# Minibinder substitutions against a DUF3850 protein

The target was a DUF3850 domain-containing protein from Pseudomonadota.

Target sequence: MRLCLSRKKSMNTRPKSGDNERRFVRLFESKAPEIHLLGKRRFWTGDVEISVDQSFADEGIEYLVEIDSANMAKLLVGQYVLLNQVRGRGTAAYFLVVHAYQNYNPMRTVHNLQLVNEQLYNGNGIPFGAIHLNALANWEGGIPGLIKLACTI

Starting binder: RRIKYRFIDGYSPEDQNIIRMLLHFYANGQITEEELRRKVKRAMASDSPEKVERFIRFIIEDAAQ

Computed backbone of the complex, before any changes:
Amino acid sequence: MRLCLSRKKSMNTRPKSGDNERRFVRLFESKAPEIHLLGKRRFWTGDVEISVDQSFADEGIEYLVEIDSANMAKLLVGQYVLLNQVRGRGTAAYFLVVHAYQNYNPMRTVHNLQLVNEQLYNGNGIPFGAIHLNALANWEGGIPGLIKLACTI
Amino acid sequence: RRIKYRFIDGYSPEDQNIIRMLLHFYANGQITEEELRRKVKRAMASDSPEKVERFIRFIIEDAAQ
């Protein structure tokens, strides 16, 4: 009882990560109902594993989505590197980071991932974009519209 | 590495996001020209056929460099 009350009283406190993923899912289902979200996607090579929070396929492209509630941009760098190394780049993929941390600027993630892509993959790493969850209110629907709305280089 | 993507005059930032993604897939042989044409048509469904064709031509020509 008091834990529920505490969460209600702290409405200026950041939601837990599961709450932000559920908010993303509800919005996605509203704006792209034709696309079935496949949930968590995991990749392995040997003893190394990497995952993303959500995934979907559209027109032969695998979309890999991380819903990030933290202010720890360097963890996304490691995730991007492992996606490139473990999933690989042989088939079409797109990495989308959805930020939920209050006032997080998605261009911070874009700049970090661009540096990695340029220095480690000669610009041929998995394409990526970043967007704040609040900016998805401007999404008019459909997967091309989502990609158009994301921040990138 | 030299500039892999050139500034794309006449296209909005949103269109440039799609151009960069599709150029990457096409240049790396991950989609065919037929798939490219379908994807551009879908992404630019509200645009004139002339703008759509310029978009496709830009991607094909840039990938050839």
């Amino acid at each position: 009882m008091r834990l529920c009350l505490s969460r209600k009283k702290s409405m200026n406190t950041r939601p837990k990560s599961g709450d932000n993923e559920r908010r993303f899912v509800r919005l996605f289902e509203s704006k792209a109902p034709e696309i079935h979200l496949l949930g968590k996607r995991r990749f392995w090579t040997g003893d190394v594993e990497i995952s993303v929070d959500q995934s979907f396929a559209d027109e032969g492209i695998e979309y890999l989505v991380e819903i990030d509630s933290a202010n720890m941009a360097k963890l996304l760098v490691g995730q991007y590197v492992l996606l490139n190394q473990v999933r690989g780049r042989g088939t079409a993929a797109y990495f989308l980071v959805v930020h939920a941390y209050q006032n997080y600027n998605p261009m911070r993630t874009v700049h970090n991932l661009q540096l990695v892509n340029e220095q480690l993959y000669n610009g041929n790493g998995i394409p990526f974009g970043a967007i704040h969850l609040n900016a998805l209110a401007n999404w008019e629907g459909g997967i091309p519209g989502l990609i158009k709305l994301a921040c990138t280089i | 590495r030299r500039i892999k993507y050139r500034f794309i005059d006449g296209y909005s930032p949103e269109d440039q996001n799609i151009i960069r993604m599709l150029l990457h897939f096409y240049a790396n042989g991950q989609i065919t020209e037929e798939e490219l044409r379908r994807k551009v048509k879908r992404a630019m469904a509200s645009d004139s056929p002339e703008k759509v064709e310029r978009f496709i031509r830009f991607i094909i020509e840039d990938a050839a460099q």

Every structure, and every gain, loss or tie described here, was estimated by computation rather than measured.

## Helix 3 and the binder's amino terminus

The first design was K4L+R42E. Binder K4 had no lasting target contact, while R42 formed salt bridges with target D58 and E59 and lay against P144. The pair was predicted to be very harmful. L4 stayed unengaged, and E42 put a negative charge beside target E59, whose salt bridge shifted from binder K39 to R38. Repulsion in place of attraction was the likely cause, though R42E was not tested alone.

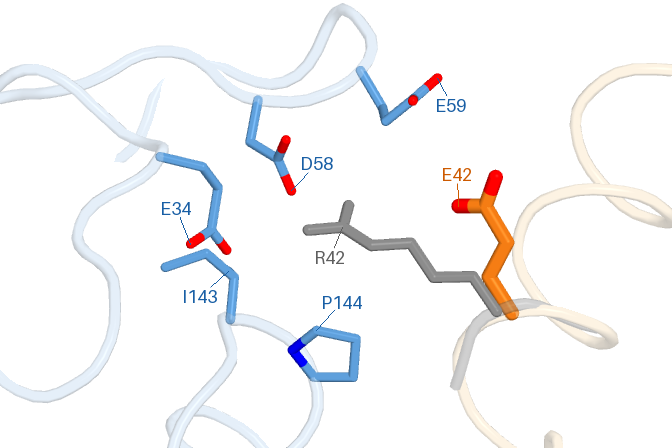
R42E near target D58, E59 and P144, with the old side chain gray, the new one orange and target residues blue. Dashes in these pictures mark polar contacts in a single prediction; some don't hold up in repeat predictions, and the text doesn't count them.

R1Q+R20T changed binder R1, which grazed target N122, and R20, which rested on target I153. It came out behind the starting binder, still the incumbent, in the prediction. Neither new residue held a contact, although binder Q30 gained a hydrogen bond to the target's T91 backbone. Threonine was probably too short to reach I153.

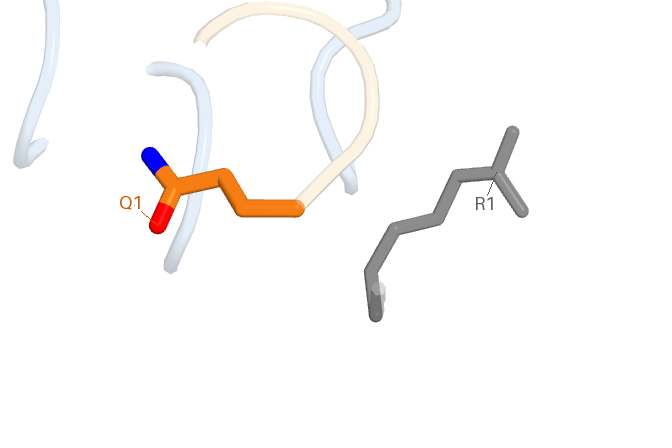
R1Q, with the old binder laid onto the new pose and no target residue close enough to draw.

## Helix 2 and the loop after it

In K4R+F25Y+Q30G, the unengaged K4 changed along with F25, which sat against target I61, A92, A93 and P127, and Q30, which hydrogen-bonded to the target's R89 backbone and touched T91 and A92. The modelled interface deteriorated severely, leaving no reliable binding geometry. A hydroxyl in a nonpolar patch or the loss of the glutamine could each have been responsible.

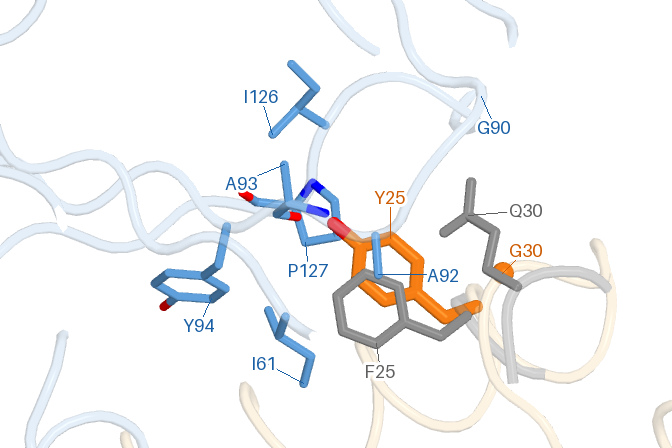
F25Y and Q30G laid onto the earlier pose, near target I61, G90, A92, A93 and P127.

Next came E14N+N28K. Binder E14 leaned on target K148, and N28 hydrogen-bonded to target N124. These substitutions were predicted to diminish binding greatly. N14 kept the K148 contact and added a hydrogen bond to its backbone, but K28 only brushed N124. Losing the match between the asparagines may have outweighed the new bond.

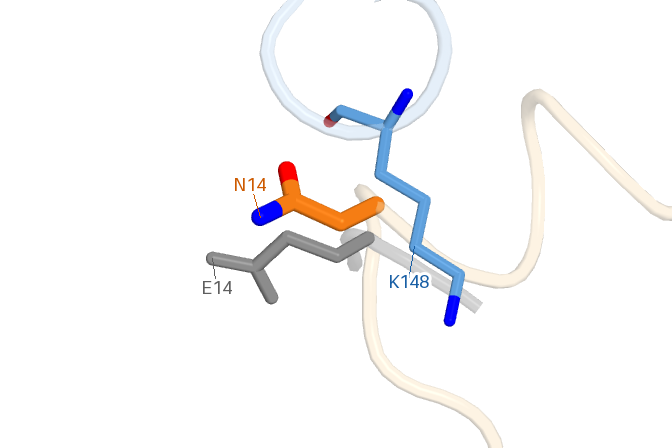
E14N beside target K148.

Q30M alone replaced the binder glutamine lying along target R89, T91 and A92. It was predicted to destabilize the complex badly, and the binder could not be placed with confidence. Methionine has a similar length but hydrogen-bonds poorly, suggesting that this stretch of target backbone needed a polar partner.

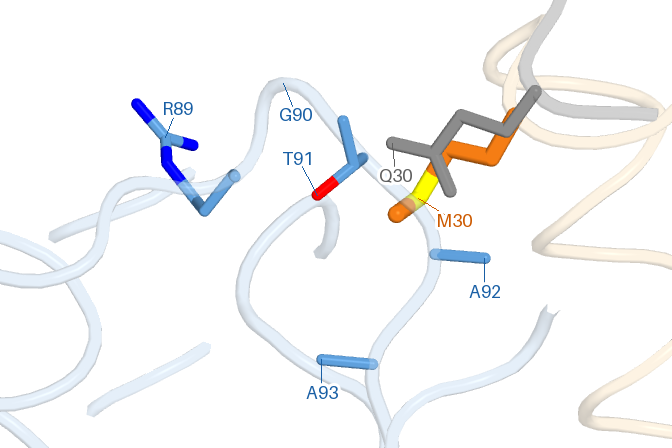
Q30M laid onto the earlier pose, along target residues R89 to A93.

K4H+E14Y altered the free K4 and the glutamate next to target K148. The prediction put it behind the incumbent. H4 found no partner, while Y14 spread over target K148 and L149. The broader contact did not explain the decline.

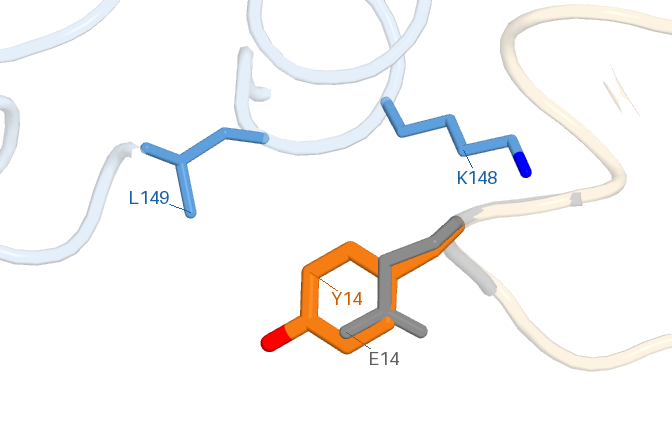
E14Y with target K148 and L149.

## Helices 2 and 3 around target E59 and K148

E35A+S46D involved binder residues in helix 3 and the following loop, neither in steady contact with the target. It was predicted to be harmless, and the incumbent stayed. Both replacements remained unengaged, and binder K39 slipped off target I61 at no evident cost.

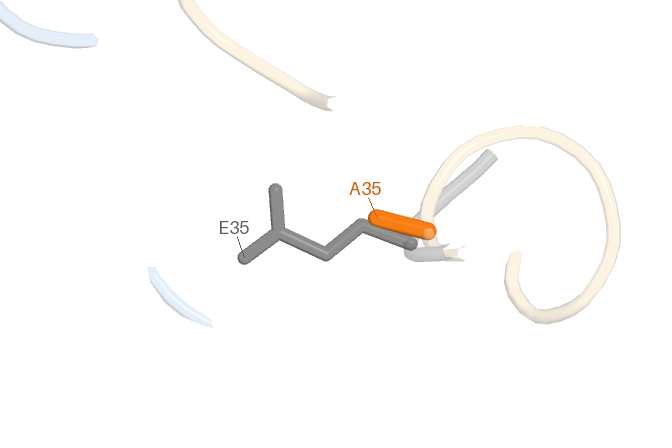
E35A, with no target residue close enough to draw.

E14R+M21Q replaced E14, beside target K148, and M21, which nestled against target Y94 and I147. The design fell far behind in the prediction and had no dependable placement. Arginine may have repelled K148, and a polar amide probably suited the hydrophobic Y94 and I147 poorly; their effects could not be separated.

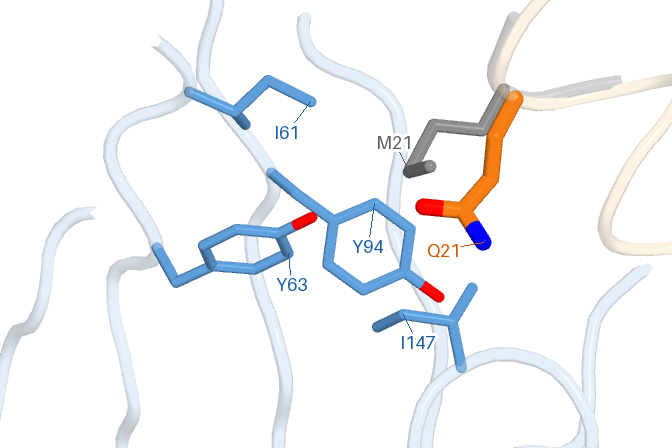
M21Q laid onto the earlier pose, among target I61, Y63, Y94 and I147.

E35Q+F58Q changed residues of binder helices 3 and 4 that lacked persistent target contacts. The modelled interface was about as good as before, so neither substitution was kept. Q35 skimmed target E59 and G60, binder K39 settled against E59, and Q58 stayed clear, apparently too little to matter.

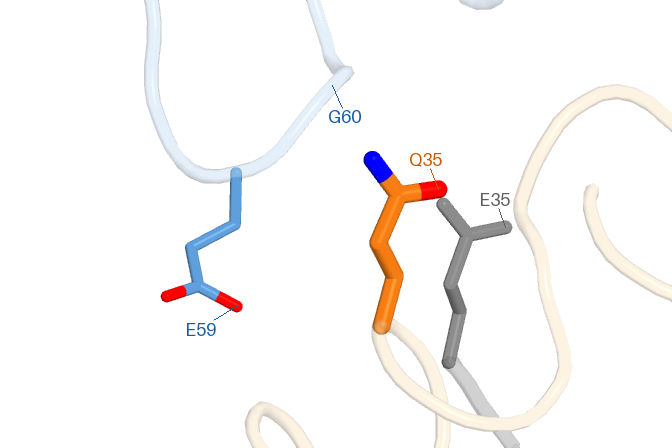
E35Q near target E59 and G60.

E14G removed the binder side chain that leaned on target K148. It was predicted to boost binding and became the incumbent. G14 scarcely reached K148, so the contacts offered no clear explanation. Glycine may have eased crowding or let the start of helix 2 settle differently.

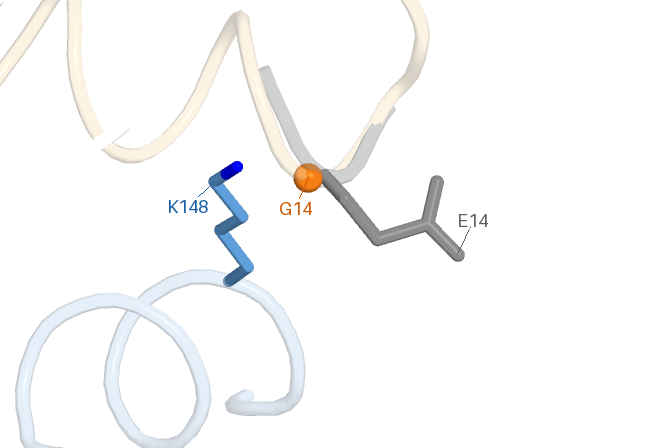
E14G beside target K148.

G14Q+R20W+F25S changed that glycine, the R20 that now touched target I153 and hydrogen-bonded to its backbone, and the F25 ring against target I61, A92, A93 and P127. The combination was predicted to be severely harmful, and no trustworthy arrangement emerged. Serine would leave the nonpolar patch largely uncovered, although either bulkier substitution could also have contributed.

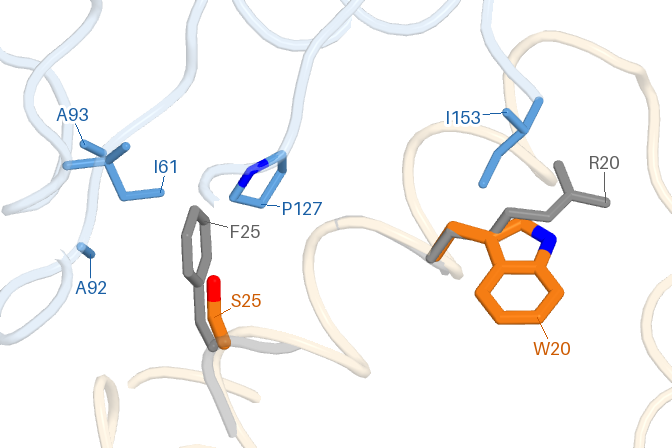
F25S and R20W laid onto the earlier pose, with target I61, A92, A93, P127 and I153.

E35Q+K39L paired the unengaged E35 with K39, which had a salt bridge to target E59, a hydrogen bond to its backbone and a contact with I61. This design came out ahead in the prediction, and both substitutions were carried forward. Q35 took up the backbone hydrogen bond, while L39 and binder R38 lay against E59. Binder I31 reached target I61, and R42 let go of E59. Since E35Q had been neutral alongside F58Q, the gain probably needed the leucine, perhaps through cooperative repacking.

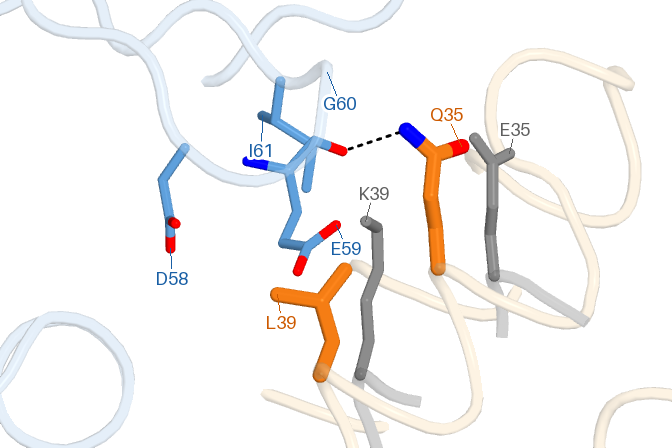
K39L and E35Q near target D58, E59, G60 and I61.

G14M+M21H+L39E altered the binder residues facing target K148, the Y94 and I147 pair, and E59, respectively. It was predicted to destabilize the complex greatly, with no credible docking. Plausible causes included added bulk at position 14, polarity at 21 and an acid facing an acid at 39.

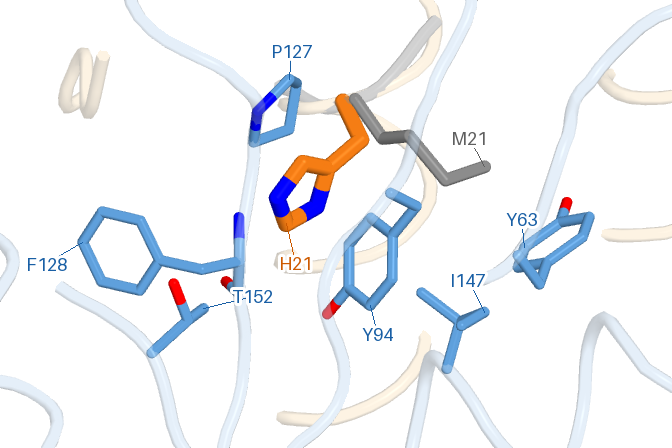
M21H laid onto the earlier pose, among target Y63, Y94, P127, I147 and T152.

## The rim and the face of helix 2

R2K+M44E changed binder residues with no regular target partner. Predicted binding was essentially unchanged, and the incumbent remained. K2 stayed free, while E44 formed a salt bridge with target K148. Such a pair at the rim may barely repay the cost of shedding water.

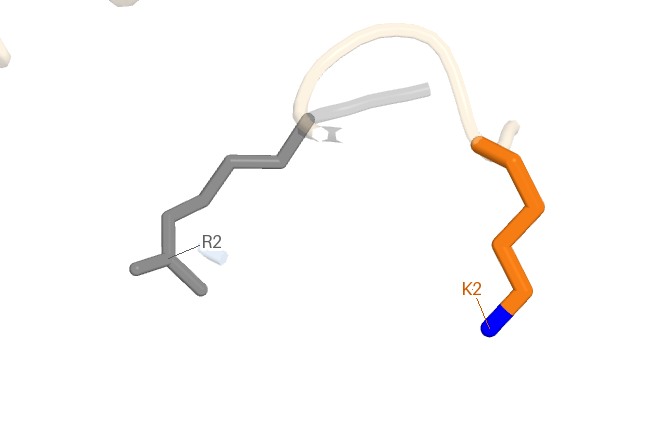
R2K, with the old binder laid onto the new pose and no target residue near enough to show.

F25Q+N28E replaced the binder's ring on the patch around target A92 and its hydrogen-bond partner for target N124. The modelled interface deteriorated. Q25 still met target I61 and A92 and bonded to the A93 backbone, but lost P127, while E28 hardly reached N124. Binder H24 also lost a hydrogen bond to target N124, and binder N17 no longer nestled against target I147. The new polar bond apparently could not offset these losses.

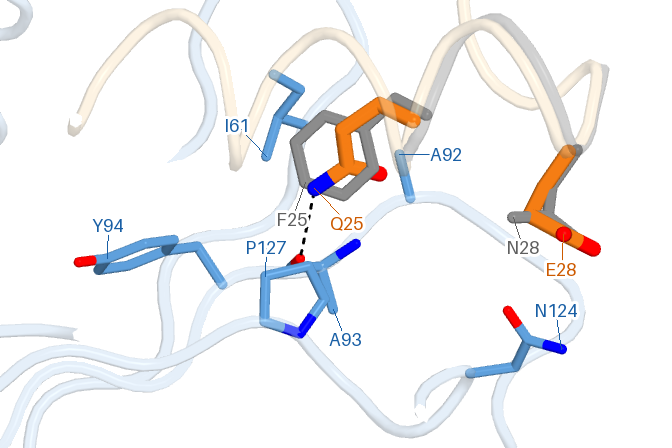
F25Q and N28E with target I61, A92, A93, N124 and P127.

In R1M+I19L+D62E, only binder R1 had approached the target, lightly, at N122 and G123. The trio was predicted to be helpful and became the incumbent. None of the new residues made a lasting target contact, so the interface did not explain the gain. Leucine and glutamate favor helices more than the residues they replaced, which may have steadied the binder.

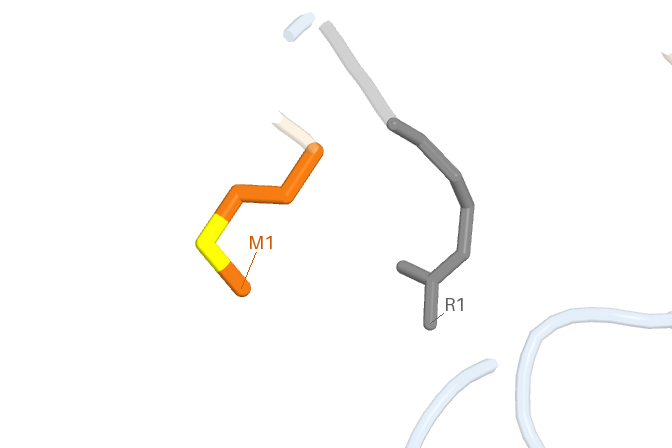
R1M, with the old binder laid onto the new pose and no target residue within drawing distance.

Q30E changed the binder glutamine that bonded to the target's R89 backbone and lay along G90, T91 and A92. It came out level in the prediction and was not kept. E30 preserved the packing and bonded to the G90 backbone instead. Together with Q30M, this suggested that hydrogen bonding mattered more here than charge.

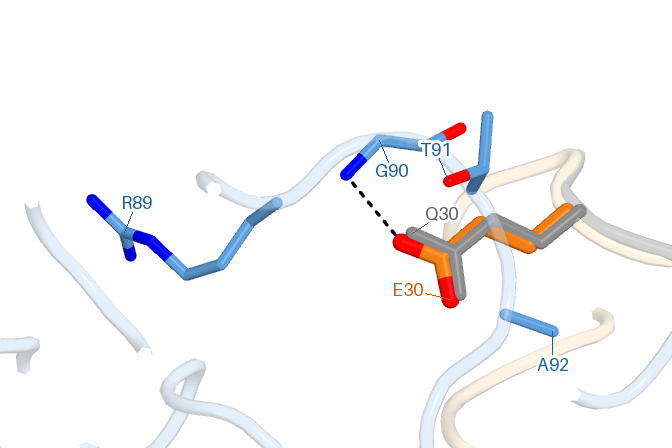
Q30E along target R89, G90, T91 and A92.

## What the target wants

The best design carried R1M+E14G+I19L+E35Q+K39L+D62E. It came out far ahead of the starting binder in the prediction, with a confidently modelled interface.

Final binder: MRIKYRFIDGYSPGDQNILRMLLHFYANGQITEEQLRRLVKRAMASDSPEKVERFIRFIIEEAAQ

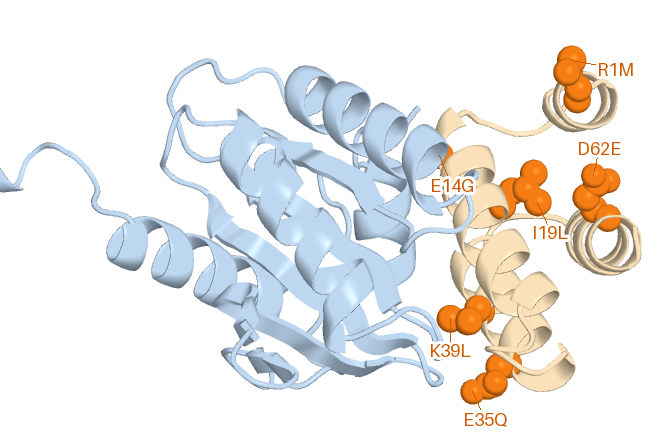
The final complex, with the target pale blue, the binder pale orange and side chains that differ from the start as orange spheres.

The predictions favored a hydrophobic center on binder helix 2, with M21 against target Y94 and I147, and F25 against target I61, A92, A93 and P127. Around it, they favored a long R20 reaching target I153, N28 bonding to target N124, and glutamine or glutamate at position 30 along the target's loop backbone. Binder D15, N17, I18 and A43 held the target's I147 and K148 region, and H24 met target N124, but these were never varied.

Near target D58 and E59, the preferred arrangement was R38 and R42 supplying positive charge, with Q35 bonding to backbone and L39 packing alongside. Glycine did best at binder position 14.

The predictions argued against methionine at binder position 30. They also disfavored acids at 39 or 42, polar replacements at 21 or 25, and charges at 28, though that evidence came only from combined substitutions. An extra contact was not by itself a sign of better predicted binding.